# Substitutions in a minibinder against adenine phosphoribosyltransferase

The target was a bacterial adenine phosphoribosyltransferase: MDLKDHIRTVPDFPKPGILFYDISTLLAHPAAWRECVNQLKTIIAPMKPDLLIGIESRGFLPAAPLALELGVGFTMVRKKGKLPGECISHEYDLEYGSDIVQIQADAVKPGQKVVILDDLLATGGTLRAAIELSQKVGADVAGAACIIELLGLGGRDGLNAPFHSLISYEI

The starting design was a minibinder of 78 residues: QDIEELLEKFKDFLKEILEEIKEFFYGDDDDDDDDFIKEASLRAKKLGSKTIFTFVFKTNDGILVQYKDENGNPIKIQ

Structure prediction before any mutation:
């Protein structure tokens, strides 16, 4: 099964001249979604993570089923103001603008081995920030993975952890 | 033409596209503190003798890509 066959592109959405990359058909297809999770498991199980970290919001989609497959939990990295309780923050620069991501102060025990998940790697800015935030709270970041990688933006080059992707597009 | 000069001119297009995307998904958004766009980028690359400018927006709901030629006209890459 080729997972790329289950990613559709929607031209002129939301506006003329824009191409929207839509993963909804992958998510909705039982066999393709199972295969996606199985491929992630094959990559990530050898890293023996104690916990997964999903990046808001679509990183939760691969993190949740994969955590169950591995017999571990997962926790969330979200933009400022989205998580309840005491949070640890990380401010980071993007190519255009800046932002703040947070994790709950009690989400990760010091030295805990983690793998970080998102749906797609673009510039790598958000994923790099999540790696740095996780390290700031004492996690041992064993790696990161995405379903989709956009090539040509240099996103994987700036990451401070091993990175894996299932599908790539040149743009 | 200097590609660096064109990239600088095209930063205003990036801002305009950003605002159009935000308006479409949130409309009359009264919330000043939340940014629908997670990442935005502008790159230049050669396609044959022409330079293509790629605008990429990573959002909470998906990935949006627009290509423009050296004159700023939207184009399709197949």
């Amino acid at each position: 099964m080729d997972l790329k066959d289950h990613i559709r592109t929607v031209p002129d959405f939301p506006k003329p001249g824009i191409l929207f990359y839509d993963i909804s058909t992958l998510l909705a297809h039982p066999a393709a979604w199972r295969e996606c999770v199985n491929q992630l498991k094959t990559i990530i199980a050898p890293m023996k993570p104690d916990l997964l970290i999903g990046i808001e919001s679509r990183g939760f989609l691969p993190a949740a089923p994969l955590a169950l497959e591995l017999g571990v939990g997962f926790t969330m990295v979200r933009k400022k103001g989205k998580l309840p309780g005491e949070c640890i923050s990380h401010e980071y620069d993007l190519e255009y603008g800046s932002d703040i991501v947070q994790i709950q102060a009690d989400a990760v025990k010091p030295g805990q081995k983690v793998v970080i998940l998102d749906d797609l790697l673009a510039t790598g800015g958000t994923l790099r920030a999540a790696i740095e935030l996780s390290q700031k709270v004492g996690a041992d970041v064993a790696g990161a993975a995405c379903i989709i990688e956009l090539l040509g933006l240099g996103g994987r080059d700036g990451l401070n952890a091993p990175f894996h992707s299932l599908i790539s597009y040149e743009i | 033409q200097d590609i660096e000069e064109l990239l600088e001119k095209f930063k205003d297009f990036l801002k305009e596209i950003l605002e159009e995307i935000k308006e479409f998904f949130y409309g009359d958004d009264d919330d000043d503190d939340d940014d629908f766009i997670k990442e935005a980028s502008l790159r230049a690359k050669k396609l044959g003798s022409k330079t293509i400018f790629t605008f990429v927006f990573k959002t909470n709901d998906g990935i949006l890509v627009q290509y423009k030629d050296e004159n700023g006209n939207p184009i399709k890459i197949q």

The site combined an exposed strand, a nonpolar patch and a polar pocket. The binder's third strand paired with target L19 and Y21 through backbone hydrogen bonds. Nearby, target F13, P14, I18 and F20 met hydrophobic side chains from that strand and from the binder's first helix. The binder's first and second strands reached the pocket around target E56, D118 and T123 to T126.

All structures and binding effects described here were predicted by computation, and none was measured. Each variant was compared with its parent sequence, the best design up to that point, and substitutions always refer to the binder.

## 1. F25R and Y67F

In the first helix, F25 rested against target F13 and P14, while Y67 in the third strand grazed target I171. With arginine and phenylalanine in their places, the variant ranked worse and was set aside. R25 found no lasting partner, and F67 only brushed target G17. Lost nonpolar packing was a plausible cost, although either substitution could have been responsible.

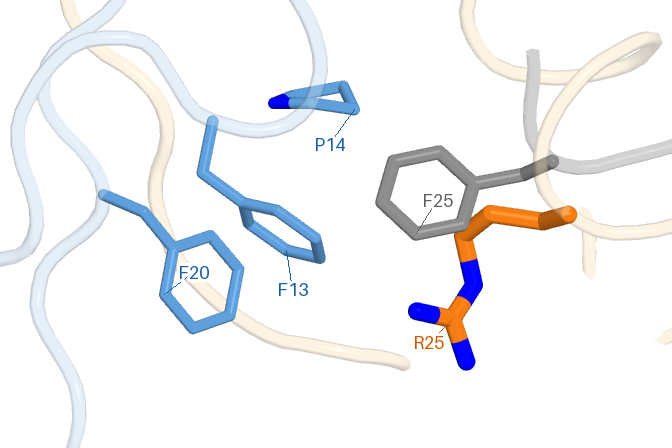
F25R beside target F13, P14 and F20, with the old side chain in gray, the new one in orange and target residues in blue. Here and below, any dashes link polar atoms that lie close in one sampled model; the text goes by what most predictions agree on, which may be fewer bonds.

## 2. I37P and E39R

Proline replaced I37, a loop residue in faint contact with target K79. Arginine replaced E39 of the first strand, which hydrogen-bonded to the backbone of target T123, G125 and T126 and to both threonine side chains. Computed binding went down, and the parent sequence stayed.

R39 made no steady contact, P37 skimmed target Y96, and binder K38 moved away from target E56. Backbone amides and hydroxyls at the start of a helix suit an anion, so charge reversal probably hurt, though proline may also have distorted the loop.

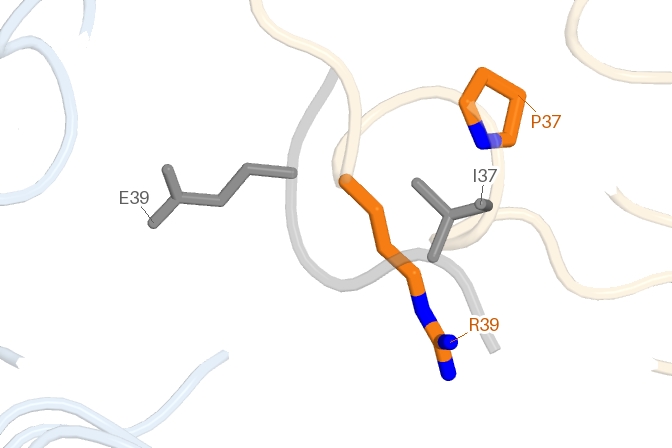
E39R and I37P, with the old binder laid onto the new pose and no target residue near enough to draw.

## 3. D35G and K38R

This variant altered loop residue D35, whose backbone hydrogen-bonded to target K79, and first-strand K38, which bonded to the backbone of target E56. It ranked about the same and was not adopted. R38 kept the bond to E56 and added a salt bridge to target D118, while G35 retained only a marginal contact with K79. The gain and loss may have cancelled, or both may have mattered little.

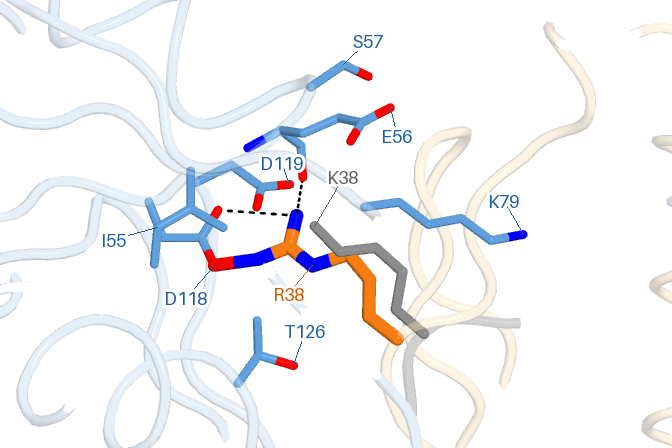
K38R among target residues including E56, K79, D118 and D119.

## 4. L64V

L64, in the third strand, lay against target P14, I18 and F20. Shortening it to valine was predicted to destabilize the complex, so leucine stayed. No reliable pose emerged, which left the result without an explanation in terms of contacts.

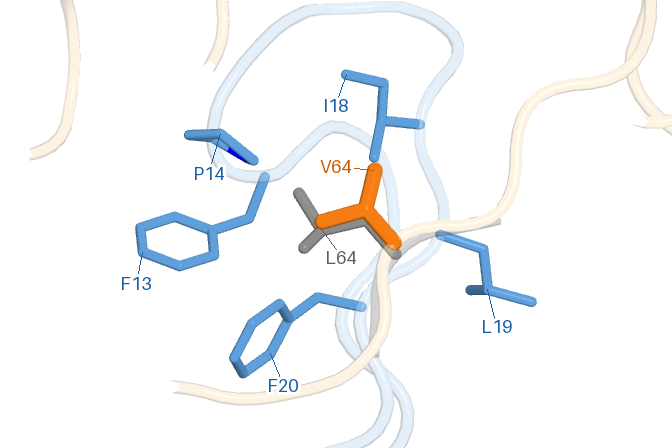
L64V with target F13, P14, I18, L19 and F20.

## 5. Y67F

Here Y67F was made alone, removing the hydroxyl from a third-strand residue that scarcely reached target I171. The variant ranked worse and was dropped. F67 lay at the edge of target G17, binder D34 gained a backbone hydrogen bond to target K79, and binder D35 approached the like-charged target E56. That repulsion may have contributed, but its link to the hydroxyl was unclear. The result also meant that the decline in variant 1 could not be assigned to F25R.

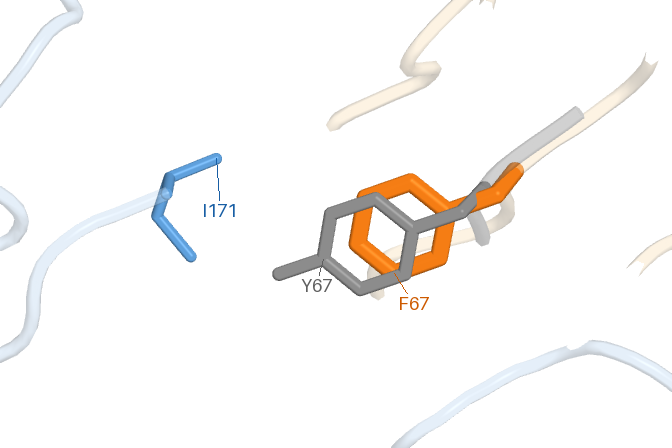
Y67F near target I171.

## 6. I63A

Third-strand I63 paired its backbone with target Y21 and set its side chain against target Y21 and L120. When it was trimmed to alanine, computed binding went up, and the variant became the parent sequence.

A63 preserved the strand pairing and the contact with L120. Elsewhere, binder K58 gained packing with target L120, the backbone of binder N60 bonded to target R58, and binder K76 formed a salt bridge with target D12. A smaller side chain probably let the surrounding binder settle more comfortably onto the target.

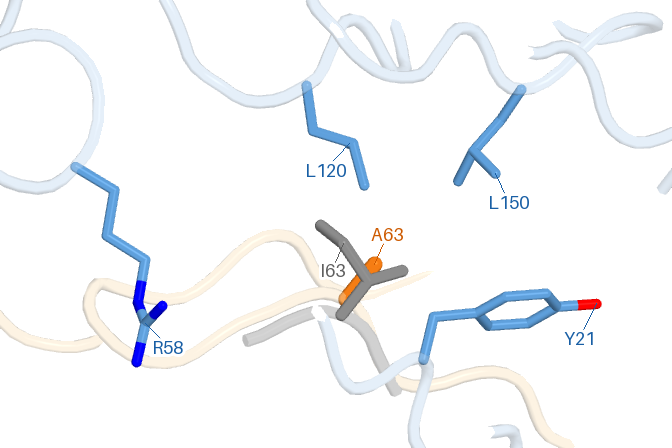
I63A with target Y21, R58, L120 and L150.

## 7. F25M and L64A

Both substitutions faced the nonpolar patch, where helical F25 touched target F13 and P14, and L64 touched target P14, I18 and F20. The pair ranked worse and was not kept. M25 held the same partners, but A64 made only glancing contacts, and binder I21 came against target P14 and I18. Poorer coverage of the patch was a possible cause, though neither substitution was tested alone.

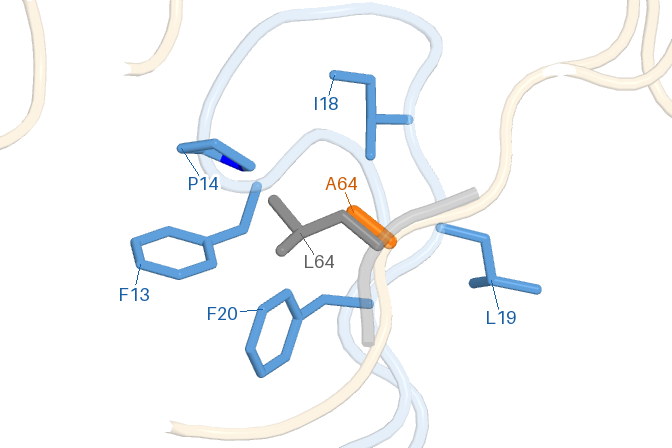
L64A facing target F13, P14, I18, L19 and F20.

## 8. L64G

Glycine at position 64 removed the whole side chain that had met target P14, I18 and F20. Computed binding was essentially unchanged, and the parent sequence was retained.

G64 hardly engaged the patch, and contacts shifted elsewhere. Binder L18 reached target Y96, binder F36 reached target E56, and binder D34 took over from D35 in a salt bridge with target K82. The bridge from binder K76 to target D12 disappeared. The new contacts may have offset the losses, a caution against judging this position by side-chain size alone.

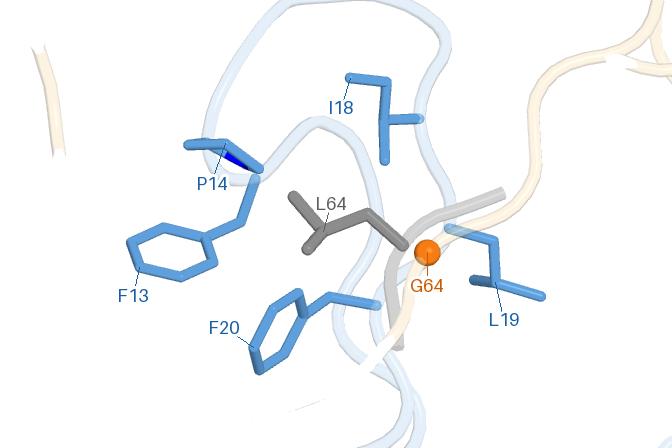
L64G beside target F13, P14, I18, L19 and F20.

## 9. F24E and L64A

Alanine again replaced L64 at the patch, this time with glutamate replacing F24, a helical residue lying against target F13 and P14. The combination was predicted to destabilize the complex and was discarded. E24 turned to target K15 and formed a salt bridge, while A64 stayed in weak contact with target I18, L19 and F20. An ion pair apparently could not make up for reduced hydrophobic packing at both positions.

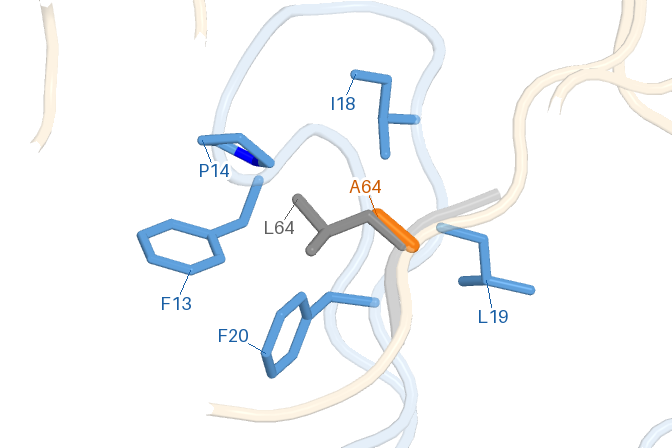
L64A shown with target F13, P14, I18, L19 and F20.

## 10. K76Y

K76, in a loop near the binder's C terminus, formed a salt bridge with target D12. With tyrosine there, computed binding fell sharply, and lysine was kept.

Y76 had no stable partner. Binder F25 also lost target F13, and binder R43 lost its bonds to target E95 and L153, although new contacts appeared elsewhere. Because variant 8 had shed the D12 bridge at no net cost, the large penalty probably reflected this wider rearrangement as well as the missing charge.

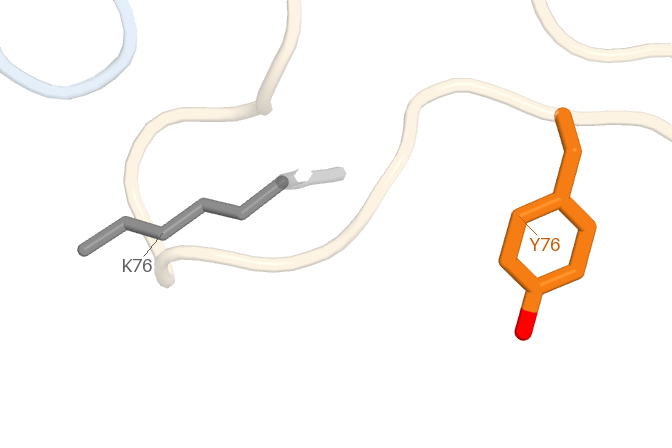
K76Y, with the old binder superimposed on the new pose and no target residue close enough to show.

## 11. S41L

The small, polar S41 in the first strand lightly touched target E95, Y96, T123 and L153. Leucine at this position ranked worse and was not carried forward. L41 did press against T123 and L153, but binder K11 lost its contact with target Y96. The added bulk may have improved local packing at the expense of the neighboring fit.

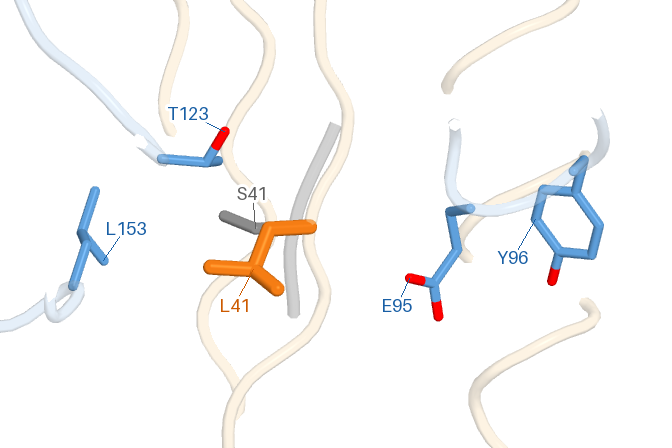
S41L among target E95, Y96, T123 and L153.

## 12. K38Q and D61E

In the current parent sequence, K38 bonded to the backbone of target E56 and formed a salt bridge with target D118. Loop residue D61 just reached target F20 and R58. Glutamine and glutamate at these positions were predicted to stabilize the complex, and both entered the parent sequence.

Q38 kept the bond to E56 without the salt bridge, and the longer E61 lay against F20. Hydrogen bonds from binder K58 and N60 were lost. A neutral donor thus seemed sufficient at position 38, but the gain could not be credited to either substitution alone.

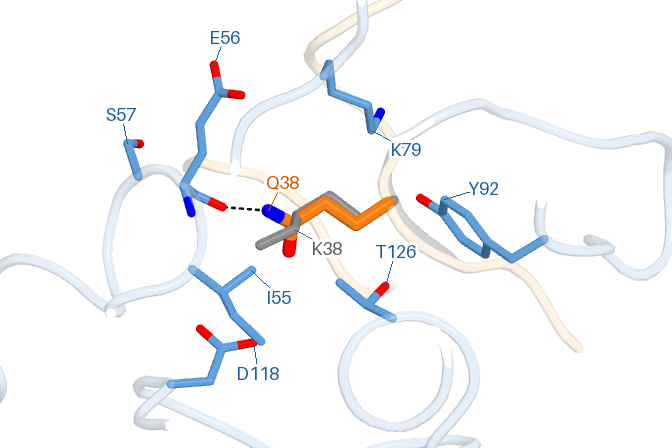
K38Q among target residues including E56, K79, D118 and T126.

## 13. F24Y

Tyrosine added a hydroxyl to helical F24, whose ring sat against target F13 and P14. The ranking stayed about level, so phenylalanine remained. Y24 preserved both contacts, suggesting that the ring did the useful work and the hydroxyl was merely tolerated. Binder E61 lost its packing with target F20 without evident cost.

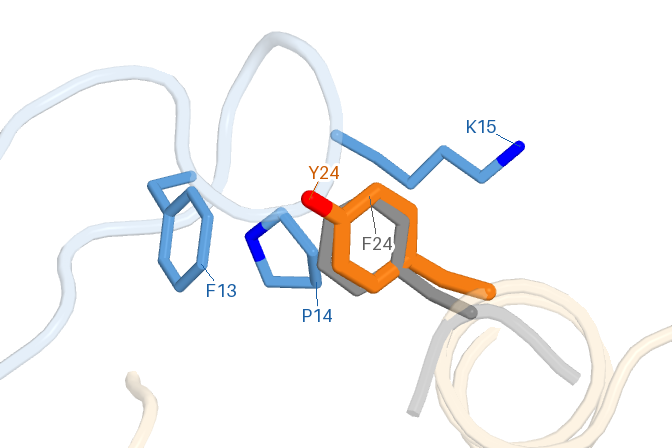
F24Y next to target F13, P14 and K15.

## 14. F25V and E39I

Valine replaced F25 opposite target F13 and P14, and isoleucine replaced E39 in its hydrogen-bond network with target T123, G125 and T126. The variant ranked far worse and was rejected. It could not be placed on the target with confidence, so its contacts were unknown. An isoleucine side chain cannot accept hydrogen bonds, which offered a likely reason, although losing the aromatic ring may have added to the penalty.

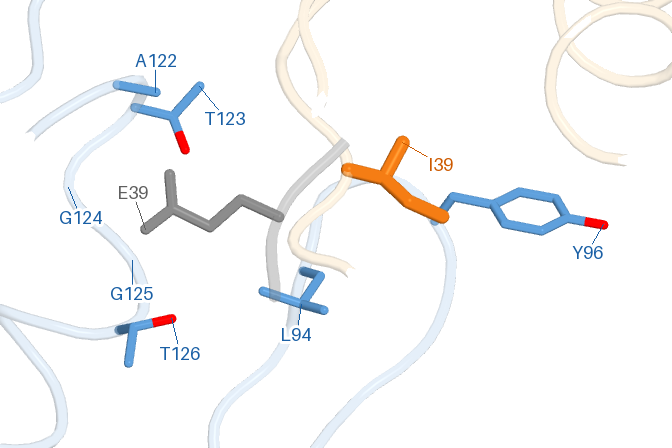
E39I with target L94, Y96 and A122 through T126.

## 15. E39G and N60Y

Glycine removed the E39 side chain from its site at target T123, G125 and T126. Tyrosine replaced N60, a loop residue on the fringe of target E56, S57 and R58. Computed binding dropped steeply, leaving the parent sequence in place. Again there was no trustworthy pose. The result was consistent with an anchoring role for the glutamate, but the tyrosine's share was unresolved.

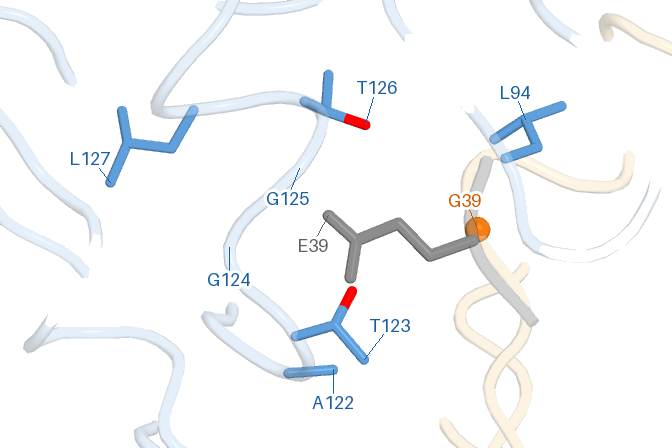
E39G with target L94 and A122 through L127.

## 16. N60F

N60 was next changed alone, placing phenylalanine where asparagine had skirted target E56, S57 and R58. This ranked worse and was not retained. F60 made only slight contact with S57 and R58. Binder D35 lost its packing with target K82 and binder K76 its bridge to target D12, despite gains at binder L42 and K58. A large nonpolar ring probably found little to bury itself against on this polar surface.

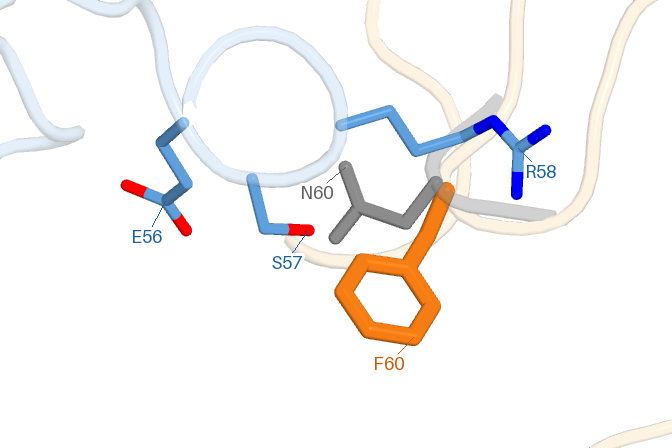
N60F near target E56, S57 and R58.

## 17. L64F

Phenylalanine replaced L64 in the third strand, where leucine contacted target P14, I18 and F20. The variant ranked better and became the parent sequence.

F64 kept those partners and also reached target F13. Binder I21 gained contact with target P14 as binder F25 relinquished it, and binder E61 left target F20. The flat ring probably complemented the proline and aromatic rings of the patch. Since glycine had been tolerated where valine, in an earlier parent sequence, had not, a particular fit seemed likelier than a general preference for bulk.

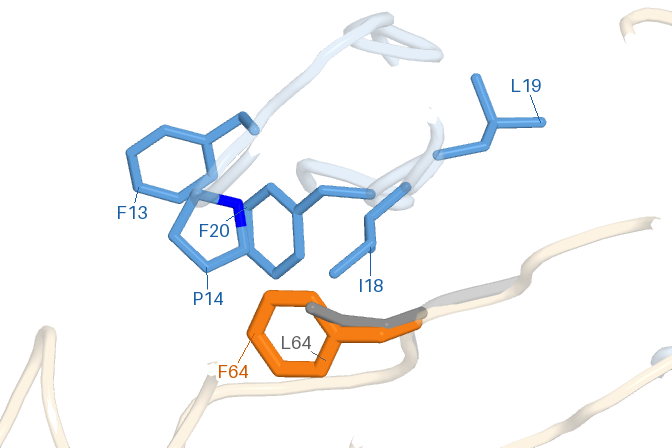
L64F with target F13, P14, I18, L19 and F20.

## 18. I37Y and F64W

Tyrosine replaced loop residue I37, whose backbone bonded to target K79, and tryptophan replaced F64 against target F13, P14, I18 and F20. Computed binding went down, and neither substitution was kept.

Both residues preserved the earlier contacts. Y37 added packing with target L94, and W64 added a hydrogen bond to the backbone of target F13. Among other shifts, however, binder I21 lost target I18, binder A40 lost target Y96, and binder R43 lost its salt bridge to target E95. One or both larger rings may have displaced other parts of the interface.

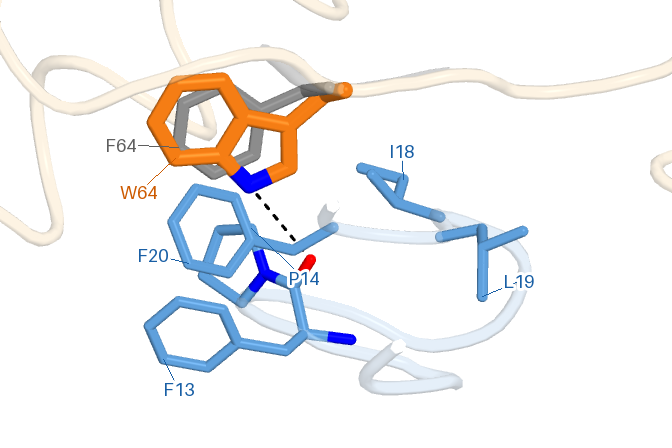
F64W with target F13, P14, I18, L19 and F20.

## The resulting design and the target's preferences

The best design was variant 17, which carried K38Q, D61E, I63A and L64F. It ranked far better than the starting design, and its interface was predicted with confidence.

Its sequence was: QDIEELLEKFKDFLKEILEEIKEFFYGDDDDDDDDFIQEASLRAKKLGSKTIFTFVFKTNEGAFVQYKDENGNPIKIQ

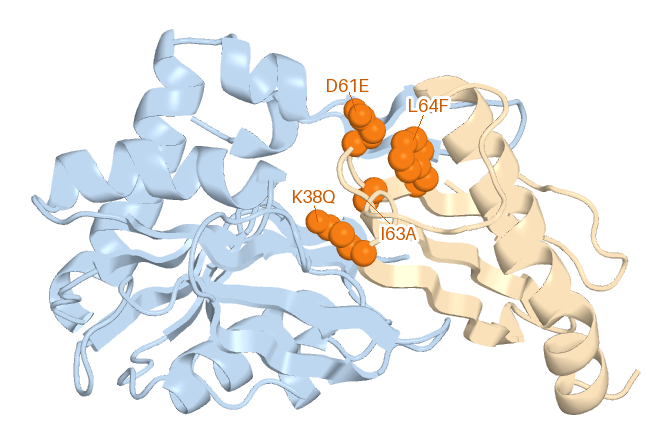
The whole final complex, with the target in pale blue, the binder in pale orange and side chains that differ from the start as orange spheres.

The predictions favored a binder strand paired with target Y21 and L19 through positions 63 and 65, with a small alanine at 63 and phenylalanine at 64 facing the nonpolar patch. Binder I21, F24 and F25 completed the hydrophobic cover, and tyrosine served about as well at 24.

In the polar pocket, the favored design kept glutamate at 39 to accept hydrogen bonds from target T123, G125 and T126. Every variant lacking it ranked worse or far worse, although each carried a second substitution. Position 38 supplied a hydrogen-bond donor for target E56 and did not appear to need a charge. Lysine was strongly preferred to tyrosine at 76, opposite target D12. Further salt bridges joined binder D35, R43 and K58 to target K82, E95 and D118, respectively.

The predictions disfavored leucine at 41, phenylalanine at 60 or 67, and valine at 64. They also disfavored trimming position 64 while removing a ring at 24 or 25, and enlarging positions 37 and 64 together. New local contacts were no guarantee of better computed binding, since they often came with losses elsewhere in the interface.